User: The target is an acyl-CoA thioesterase, and the site chosen on it poses a mixed problem. A loop carrying a lysine and an aspartate lies beside strands that present tryptophan, leucine and tyrosine. A binder has to answer the charges and cover the greasy surface at once. The starting point is an antibody Fv, a VH paired with a VL.
Target sequence: MVPKQYTPDYFPHWTEVSVRFNDMDSLSHVNNALFNSYFEEARIQVLQEIPEWIEDLERKRSFVLRKSTIEYLAPILYPDTLLIGSGLLRVDAARVYALQAVYSSNTNRLCSTAETMGVWFDLQAQRPTRIPASDVLSNYLLSSNPS
Starting VH and VL: VH: DVQLQESGPSLVKPSQTLSLTCSVTGDTNKSDRRSWIRKFPGNRLEYMGFVLYGGRAYYNPSLKSRISITRDTSKNQYYLDLNSVTTEDTATYYCANEKYGYWGQGTLVTVSA VL: DIVLTQSPATLSVTPGNSVSLSCRASQSIEDALHWYQQKSHESPRLLIKYADELESGIPSRFSGSGSGTDFTLSINSVETEDFGMYFCQQRNLLIYTFGGGTKLEIK

Predicted starting complex, target first:
């Protein structure tokens, strides 16, 4: 279930990213293209916490991002430390669905959100492959409420 | 069942550090932020801050120079340290997991000479 | 910084009647507004999430509405166990804030 608005407590995983001077565009805001890089860093950190997924990386299997929908809600300025919340909506055969949100520590505010779909891919066979099961996966699954 | 329980001194002298422990039982979910909230005389609530599983903490700006929230995941505990307290820090202190609506019973801490 | 203003400060009601409690935000928080109940000597209890989503186990006589800056908690046919304090909370920012509360008391 996806909430109407992202709140910080929704996300089980958090990544810090420092805004660099070179991230700024000619309008003195972080270039919108850099948000993809911030979100990607956070997804990589989640992956690195799942042992069975790390094992598959050694076998040349990894996520290929297939779809990303990004909303830009507030500008980000330099300097700043960004807090990126990440969580998994579901894992379905070869597909993983994720939600992410970027907060500015300077302003306390939500600055951007992402909805993504990635495909677990065998890089040698050049085809999708089943995402490895993992006991720790539940730590990163999103939920709307305790039962 | 998940339970949160605050523990620590009920009386602290001005200028000292108020230190509290939240013990969590029955909750194996690592994904939740761990919060401290206090209720002043007169029923005003103040959100003090939170700590994440990885140990990163974020604080109410009104407290940022005096507050530290830490955790020990092996003990399933997290802690509040509030430095340089005054009588205006007298309050009932709660630890909470707000995502699921779990709150401790609260502990009254009085700051007086 | 988001300030939540609750009104009235005290609301006296005869059981069986319906009431509405107001929460106003100093700036838009979209739907990131939650409602809590706190009875004497108890911890706060979550009632409503995201302005209008009833928490599991909460009686259907409670409902929430609003978005942006103006929010309302409604209690249809107040029961004796409903008396106590009611707080709104914003979750739009990393650091949450609470409203000042409304005391619901027996008339």
């Amino acid at each position: 279930m996806v909430p109407k608005q992202y709140t910080p407590d929704y996300f089980p995983h958090w990544t810090e990213v420092s805004v660099r001077f070179n991230d700024m565009d000619s309008l003195s805001h972080v270039n919108n293209a850099l948000f993809n890089s911030y979100f990607e860093e956070a997804r990589i950190q989640v992956l690195q916490e799942i042992p069975e997924w790390i094992e598959d990386l050694e076998r040349k299997r990894s996520f290929v991002l297939r779809k990303s929908t990004i909303e830009y809600l507030a500008p980000i300025l330099y300097p700043d430390t960004l807090l990126i919340g990440s969580g998994l909506l579901r894992v379905d055969a070869a597909r993983v669905y994720a939600l992410q949100a970027v907060y500015s520590s300077n302003t306390n505010r939500l600055c951007s959100t992402a909805e993504t779909m990635g495909v677990w891919f065998d890089l040698q066979a050049q085809r999708p492959t089943r995402i490895p099961a993992s006991d720790v996966l539940s730590n990163y699954l999103l939920s709307s409420n305790p039962s | 069942d998940v339970q949160l329980q605050e523990s620590g001194p009920s009386l602290v002298k001005p200028s000292q550090t108020l230190s509290l422990t939240c013990s969590v039982t029955g909750d194996t979910n690592k994904s939740d932020r761990r919060s401290w909230i206090r209720k002043f005389p007169g029923n005003r609530l103040e959100y003090m801050g939170f700590v994440l599983y990885g140990g990163r903490a974020y604080y109410n700006p009104s407290l940022k120079s005096r507050i530290s929230i830490t955790r020990d995941t092996s003990k399933n505990q997290y802690y509040l340290d509030l430095n340089s307290v005054t009588t205006e820090d007298t309050a009932t202190y709660y630890c909470a997991n707000e995502k699921y609506g779990y709150w401790g019973q609260g502990t009254l801490v009085t700051v007086s000479a | 910084d988001i300030v939540l203003t609750q009104s009235p400060a005290t609301l006296s009601v005869t059981p069986g009647n319906s009431v509405s409690l107001s929460c106003r935000a100093s700036q838009s928080i979209e739907d990131a507004l939650h409602w809590y109940q706190q009875k004497s000597h108890e911890s706060p209890r979550l009632l409503i999430k995201y302005a209008d989503e009833l928490e599991s186990g909460i009686p259907s006589r409670f409902s929430g509405s609003g978005s942006g800056t103006d929010f309302t908690l409604s209690i249809n046919s107040v029961e004796t166990e409903d008396f106590g304090m009611y707080f709104c909370q914003q979750r739009n920012l990393l650091i949450y804030t609470f409203g000042g509360g409304t005391k619901l008391e027996i008339k």

Advisor: Every structure and every outcome discussed here comes from a prediction model, and no experiment has tested any of them. Residues are numbered sequentially along each chain, not by an antibody scheme. In the starting model, VH reaches target Asp9, Trp14 and Glu16, while VL covers Lys4, Thr7, Asp9 and the strand around Asn108. Each candidate below is compared with the incumbent, the best design so far.

User: Start with VH Arg33 to Ile, in CDR-H1. The arginine packs against target Asp9. Is it correct to say that this candidate outperforms the incumbent in binding the target?

Advisor: Incorrect; it is predicted to underperform, so the starting design stays the incumbent. Ile33 still rests on Asp9, but the modelled pose shifts, and VL Asp31 gains a salt bridge with target Lys4. A likely reason is that isoleucine brings no positive charge to an acidic neighbour.

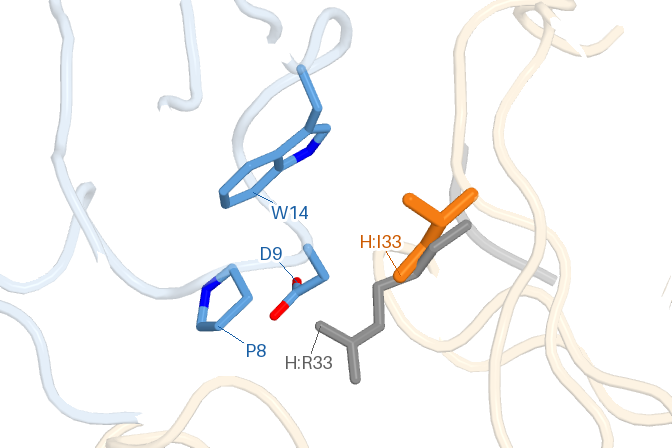
VH Arg33 to Ile in close-up, with the old side chain gray, the new one orange and target Pro8, Asp9 and Trp14 blue. Each close-up shows one of several predicted models, with close polar atoms joined by dashes; the text counts only contacts that most of the models share.

User: Next is VH Lys99 to Leu, in CDR-H3. The lysine packs on target Asp9 and its side chain hydrogen-bonds to the backbone of Tyr10. If this were the only difference from the incumbent, would binding remain the same?

Advisor: No, it would decrease, and by a large margin in the prediction. The incumbent is unchanged. The model gives Leu99 no placement it trusts, so there are no new contacts to read. Leucine can neither make that side-chain hydrogen bond nor offer a charge to Asp9, which probably explains the loss.

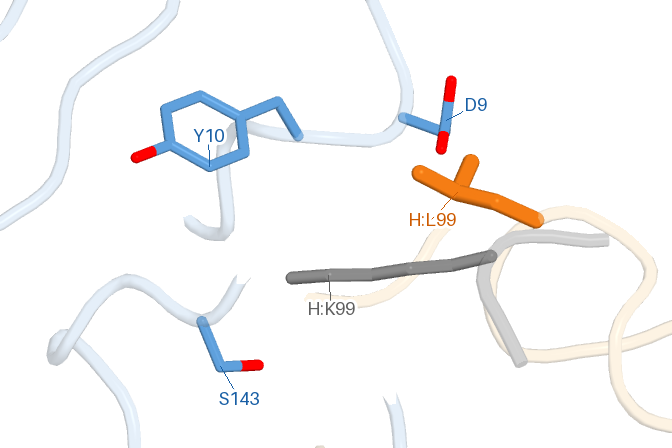
VH Lys99 to Leu, laid onto the earlier design's pose, with target Asp9, Tyr10 and Ser143.

User: Now VL Arg91 to His, in CDR-L3. The arginine packs on target Thr7 and forms a salt bridge with Asp9. How does this edit affect the binder compared with the incumbent?

Advisor: It probably underperforms by far, and the incumbent stands. The histidine's position is too uncertain in the model to interpret. Losing the salt bridge may contribute, since histidine is a weaker and often uncharged partner for an aspartate.

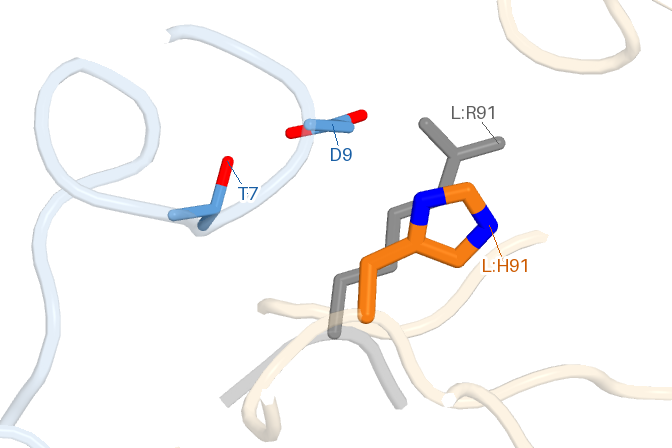
VL Arg91 to His, with target Thr7 and Asp9.

User: Two edits come together: VH Tyr100 to Gly in CDR-H3 and VL Glu30 to Asp in CDR-L1. The tyrosine packs on target Pro146, the glutamate on Gln5. Does this candidate bind less well than the incumbent?

Advisor: Yes, far less well in the prediction, so it is not carried forward. Neither new residue is placed reliably. Glycine has no side chain to cover Pro146, and aspartate is shorter than glutamate, so both contacts may suffer. The pair cannot say which edit matters more.

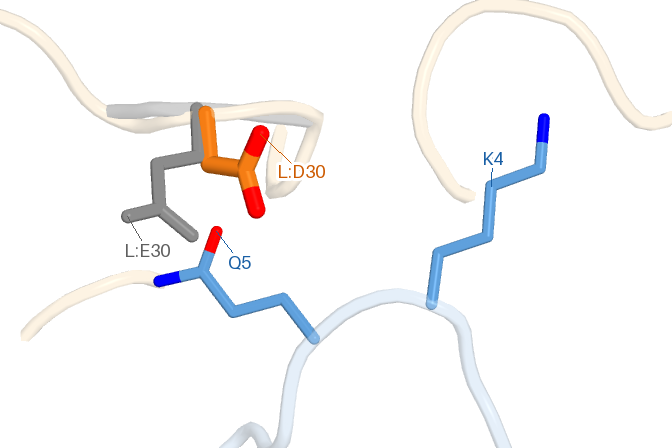
VL Glu30 to Asp, laid onto the earlier design's pose, with target Lys4 and Gln5.

User: Another pair, both in VL: Gln27 to Glu in CDR-L1 and Leu94 to His in CDR-L3. Gln27 only grazes target Arg109. Leu94 packs on Pro8, Leu83 and Tyr103 and pairs backbone to backbone with Asn108. Does the combination favour or disfavour binding?

Advisor: It is predicted to disfavour binding strongly, and the incumbent remains. The model cannot settle either new side chain. A polar histidine is probably a poor fit for leucine's greasy surroundings, though the result belongs to the pair.

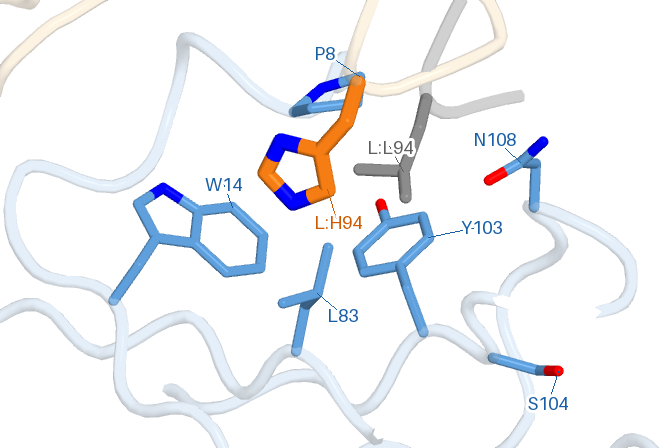
VL Leu94 to His, with target Pro8, Trp14, Leu83, Tyr103, Ser104 and Asn108.

User: VH Tyr100 to Asp and VL Ile95 to Gly are tried together. Tyr100 packs on target Pro146, and Ile95, in CDR-L3, on Asn108. Is this candidate predicted to be the better binder?

Advisor: No, it is predicted to be much worse, and the incumbent holds. Again there is no dependable pose for the new residues. Both edits strip away nonpolar surface, which may be the cause, but their shares cannot be separated.

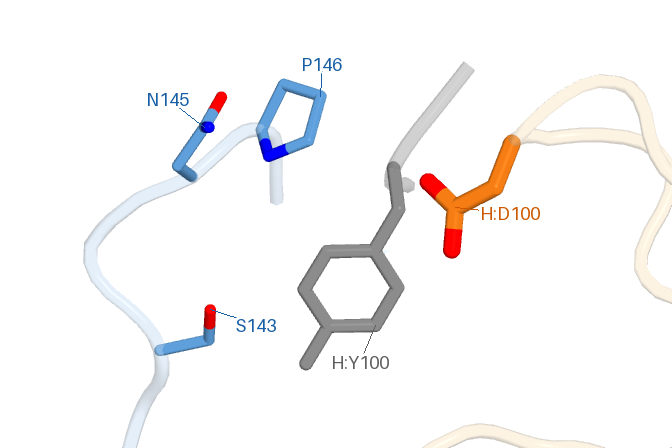
VH Tyr100 to Asp, with target Ser143, Asn145 and Pro146.

User: Consider VH Arg56 to Pro in CDR-H2 with VL Leu93 to Val in CDR-L3. Arg56 packs on target Glu16 and its side chain hydrogen-bonds to the backbone of Trp14. Leu93 packs on Asn108 and Arg109. Is it correct to say that this candidate outperforms the incumbent?

Advisor: Correct; it is predicted to outperform it, and it becomes the new incumbent. Pro56 keeps the Glu16 contact but gives up the hydrogen bond, while Val93 still covers Asn108 and Arg109. These contacts do not explain the gain, nor do they show which edit supplies it.

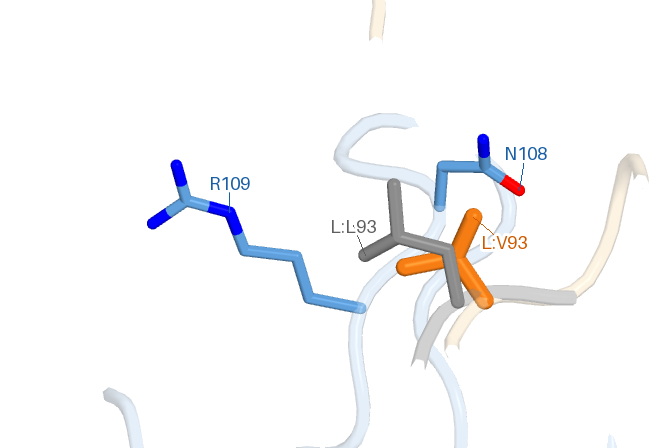
VL Leu93 to Val, with target Asn108 and Arg109.

User: Three edits now go onto that design: VH Asp32 to Trp in CDR-H1, VL Ala32 to Val in CDR-L1 and VL Arg91 to Phe. VH Asp32 sits at the margin of target Pro12 and VL Ala32 at the margin of Thr7, while Arg91 holds a salt bridge with Asp9. Would binding remain the same?

Advisor: No, it would decrease greatly, according to the model, so the incumbent is kept. Trp32 finds no lasting contact, Val32 packs on Thr7 and Phe91 packs on Asp9. VH Lys99 gains a hydrogen bond to the backbone of Asp9, but VL Tyr96 loses its own there along with its packing on Pro8, and VL Tyr50 loses its hydrogen bond to Thr7. An uncharged phenylalanine cannot replace the salt bridge, which may be part of the cause.

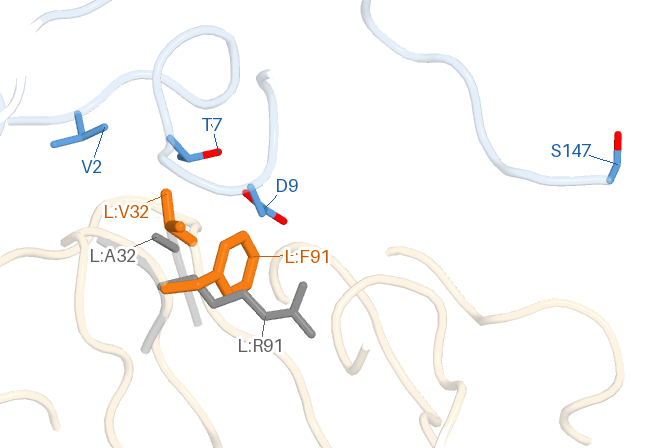
VL Arg91 to Phe and VL Ala32 to Val, with target Val2, Thr7, Asp9 and Ser147.

User: Take VL Leu94 to Asp with VL Tyr96 to Leu. Leu94 packs on target Leu83 and Tyr103 and makes backbone hydrogen bonds with Asn108. Tyr96 packs on Pro8 and Asp9, and its side chain hydrogen-bonds to the backbone of Asp9. How does this pair compare with the incumbent?

Advisor: It probably underperforms by a wide margin, leaving the incumbent in place. Neither residue gets a trustworthy position. The edits put a charge where a greasy side chain was and remove a hydroxyl that was hydrogen-bonding. Either could hurt, and the pair does not separate them.

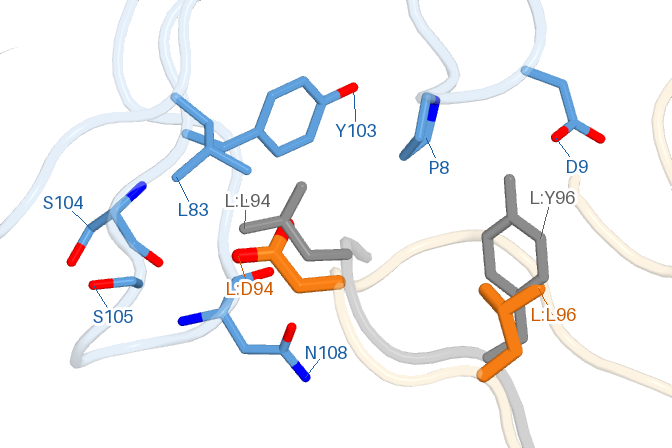
VL Leu94 to Asp and VL Tyr96 to Leu, laid onto the earlier design's pose, with target Pro8, Asp9, Leu83, Tyr103, Ser104, Ser105 and Asn108.

User: Three VH edits follow: Arg33 to Pro, Phe50 to Tyr and Leu52 to Tyr, the last two in CDR-H2. In this incumbent Arg33 lightly meets target Pro8, Phe50 lightly meets Leu83, and Leu52 packs on Trp14. Does the candidate bind less well?

Advisor: Yes, far less well in the prediction, and the incumbent stays. The model offers no firm placement for any of the three. Adding two hydroxyls to a largely nonpolar patch may be unfavourable, but with Arg33 also replaced, the cause stays open.

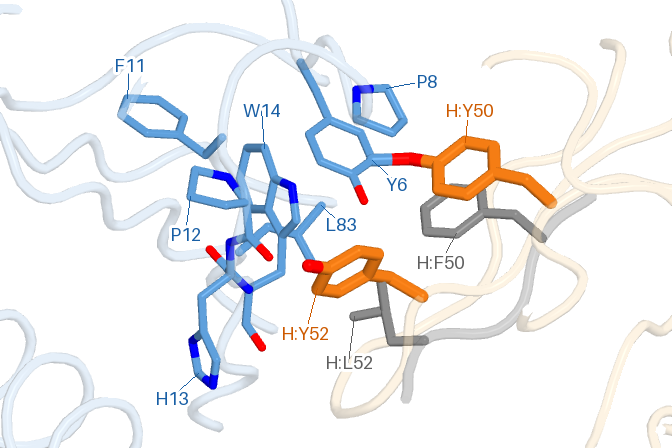
VH Leu52 to Tyr and VH Phe50 to Tyr, with target Tyr6, Pro8, Phe11, Pro12, His13, Trp14 and Leu83.

User: Another three: VH Lys30 to Ser in CDR-H1, VH Glu98 to Phe in CDR-H3 and VL Arg91 to Ile. Lys30 and Glu98 have no stable contact with the target, and Arg91 forms the salt bridge with Asp9. Does this set favour or disfavour binding?

Advisor: It is predicted to favour binding, and the candidate becomes the incumbent. Ser30 still touches nothing, Phe98 packs on Asp9 and Ile91 packs on Thr7. VH Arg33 now forms a salt bridge with Asp9, VH Lys99 hydrogen-bonds to the backbone of Tyr10, and the backbone of VL Ile29 hydrogen-bonds to Gln5. Arg33 taking over the charge pairing probably makes the loss of Arg91 tolerable, though the three edits cannot be credited separately.

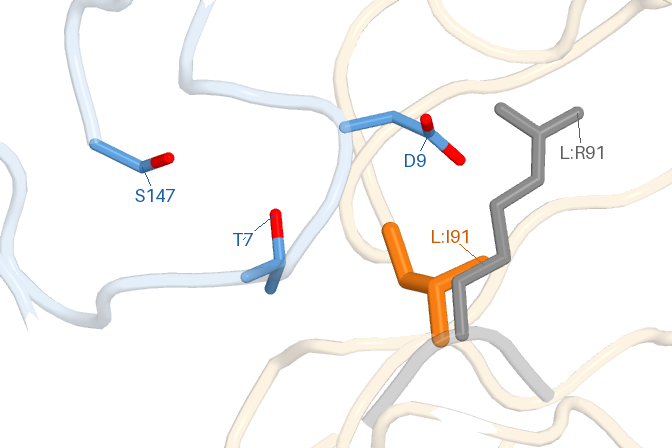
VL Arg91 to Ile, with target Thr7, Asp9 and Ser147.

User: VH Arg33 to Ser is paired with VL Leu94 to Met. Arg33 now packs on target Asp9 and Trp14 and holds the salt bridge with Asp9. Leu94 packs on Trp14, Leu83, Tyr103 and Asn108, with backbone hydrogen bonds to Asn108. Is this the better binder?

Advisor: No, it is predicted to be far worse, and the incumbent is retained. Both new side chains are left without a convincing pose. Serine cannot form the salt bridge, which is a plausible reason, but the methionine's part is unknown.

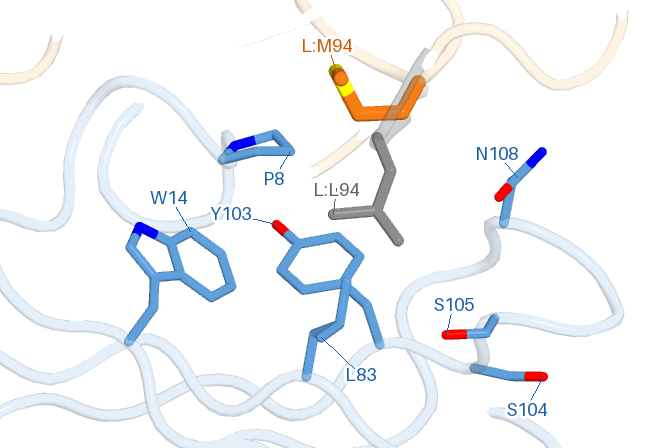
VL Leu94 to Met, with target Pro8, Trp14, Leu83, Tyr103, Ser104, Ser105 and Asn108.

User: VH Leu52 to Gln comes alone. Leu52 packs on target Trp14. Is it correct to say that this candidate outperforms the incumbent?

Advisor: Incorrect; it is predicted to fall far behind, so the incumbent is unchanged. Gln52 packs on Trp14 and hydrogen-bonds to it, yet the pose shifts. VH Ser31 gains contacts with Asn139 and Arg33 packs on Pro8, while Phe50 loses Leu83, Tyr58 its hydrogen bond to Glu16, and Phe98 its packing on Asp9. A polar amide probably suits this nonpolar contact less well than leucine.

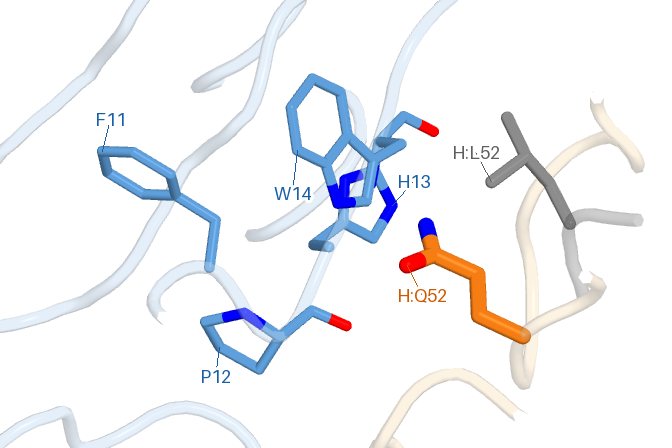
VH Leu52 to Gln, with target Phe11, Pro12, His13 and Trp14.

User: Two VL edits: Ile91 to Phe and Tyr96 to Phe. Ile91 packs on target Thr7. Tyr96 packs on Pro8 and Asp9, and its side chain hydrogen-bonds to both the backbone and the side chain of Asp9. Would binding remain the same?

Advisor: No, it would decrease sharply in the prediction, and the incumbent stands. Phe91 spreads over Gln5, Tyr6 and Thr7, and VL Glu53 gains a salt bridge with Lys4. Phe96, however, packs only on Pro8, and VH Lys99 loses its hydrogen bond to the Tyr10 backbone. Phenylalanine lacks the hydroxyl that tyrosine uses at Asp9, a likely contributor, although the edits are not separated.

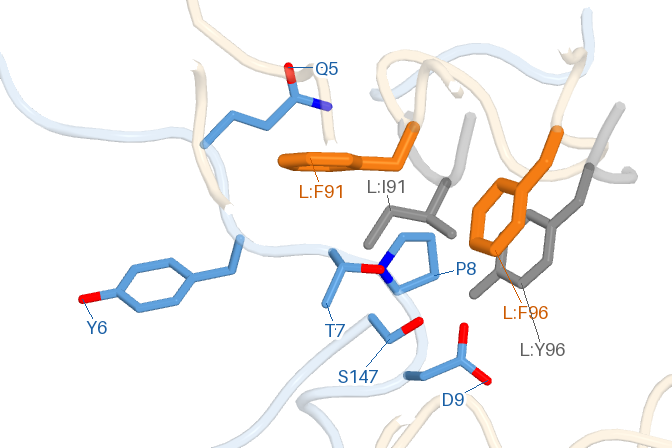
VL Tyr96 to Phe and VL Ile91 to Phe, with target Gln5, Tyr6, Thr7, Pro8, Asp9 and Ser147.

User: VH Arg33 to Ile returns, now alone on the newer design, where Arg33 packs on target Asp9 and Trp14 and forms the salt bridge with Asp9. How does it compare with the incumbent?

Advisor: It probably underperforms by far, a larger drop than the same edit shows on the starting design. The incumbent remains, and the model is unsure where Ile33 goes. With VL 91 no longer an arginine, losing Arg33 probably costs more, because it alone forms the salt bridge with Asp9.

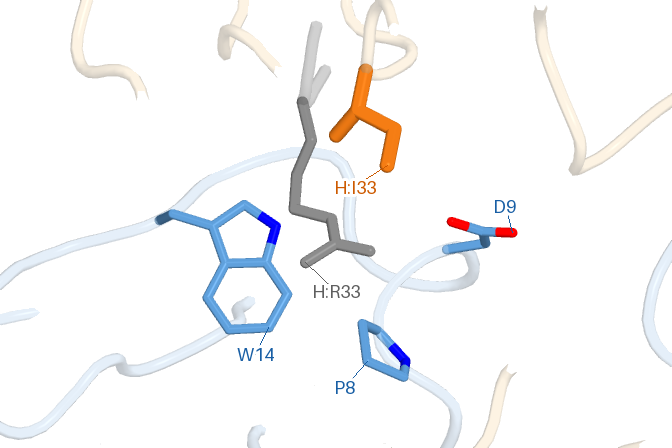
VH Arg33 to Ile on the newer design, with target Pro8, Asp9 and Trp14.

User: VL Asp31 to Phe, in CDR-L1, is also a single edit. Asp31 forms a salt bridge with target Lys4, and its backbone hydrogen-bonds to Gln5. Does this candidate bind less well than the incumbent?

Advisor: No, it is predicted to bind better, and it becomes the incumbent. Phe31 packs on Lys4 and keeps the backbone hydrogen bond to Gln5. VL Asp52 and Glu53 now form salt bridges with Lys4, and the backbone of Tyr50 hydrogen-bonds to it, while Glu30 loses its hydrogen bond to Gln5. The likely reason is that Lys4 keeps acidic partners while gaining an aromatic neighbour.

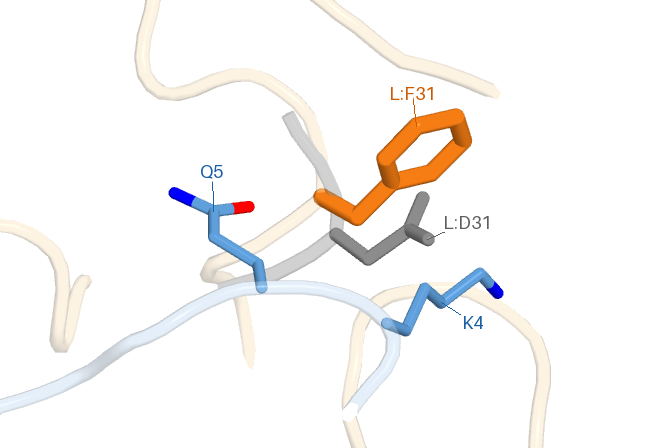
VL Asp31 to Phe, with target Lys4 and Gln5.

User: Which design finishes as the best, and how does it differ from the start?

Advisor: The last candidate does. It carries VH Lys30 to Ser, Arg56 to Pro and Glu98 to Phe, with VL Asp31 to Phe, Arg91 to Ile and Leu93 to Val. It is predicted to be far better than the starting design, and its modelled interface is confident.
Final VH and VL: VH: DVQLQESGPSLVKPSQTLSLTCSVTGDTNSSDRRSWIRKFPGNRLEYMGFVLYGGPAYYNPSLKSRISITRDTSKNQYYLDLNSVTTEDTATYYCANFKYGYWGQGTLVTVSA VL: DIVLTQSPATLSVTPGNSVSLSCRASQSIEFALHWYQQKSHESPRLLIKYADELESGIPSRFSGSGSGTDFTLSINSVETEDFGMYFCQQINVLIYTFGGGTKLEIK

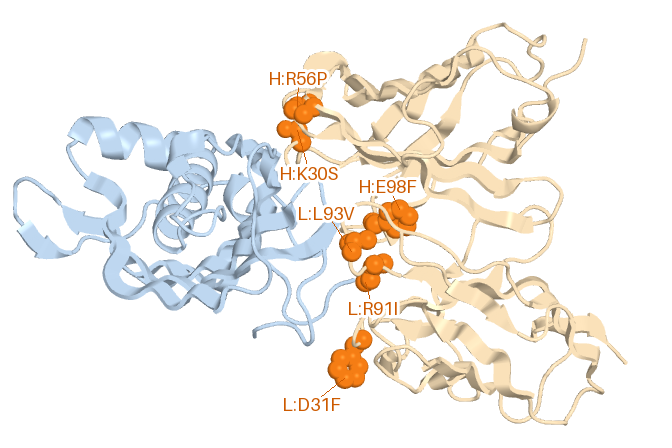
The whole final complex, with the target pale blue, the binder pale orange and the side chains that differ from the start shown as orange spheres.

User: What, then, does this target want from a binder?

Advisor: The predictions favor a positive charge for target Asp9, held by VH Arg33. Isoleucine there is worse on two backgrounds, and serine and proline fail in combinations. VH Lys99 should also stay, since leucine alone is costly. VL Tyr96 supplies a hydroxyl to Asp9, and both phenylalanine and leucine fail there, though always beside another edit.

Over the greasy strands, VH 52 wants leucine against Trp14. Glutamine alone is much worse, even with a hydrogen bond to that tryptophan. VL 94 also appears to want leucine, facing Trp14, Leu83 and Tyr103; histidine, aspartate and methionine all fail, but only in pairs.

At Lys4, the predictions favor acids at VL 52 and 53 with an aromatic side chain at VL 31, where phenylalanine alone improves on aspartate.

VL 91 depends on its surroundings. Histidine fails on the starting design and phenylalanine fails in two combinations, while isoleucine succeeds alongside VH Ser30 and Phe98, with Arg33 bridging Asp9. Proline at VH 56 and valine at VL 93 are acceptable together, with no separate credit.

What to avoid is leaving Asp9 without its basic partner, putting polar side chains against Trp14, and trimming VH Tyr100 or VL Ile95 without testing each alone, since those losses are seen only in pairs.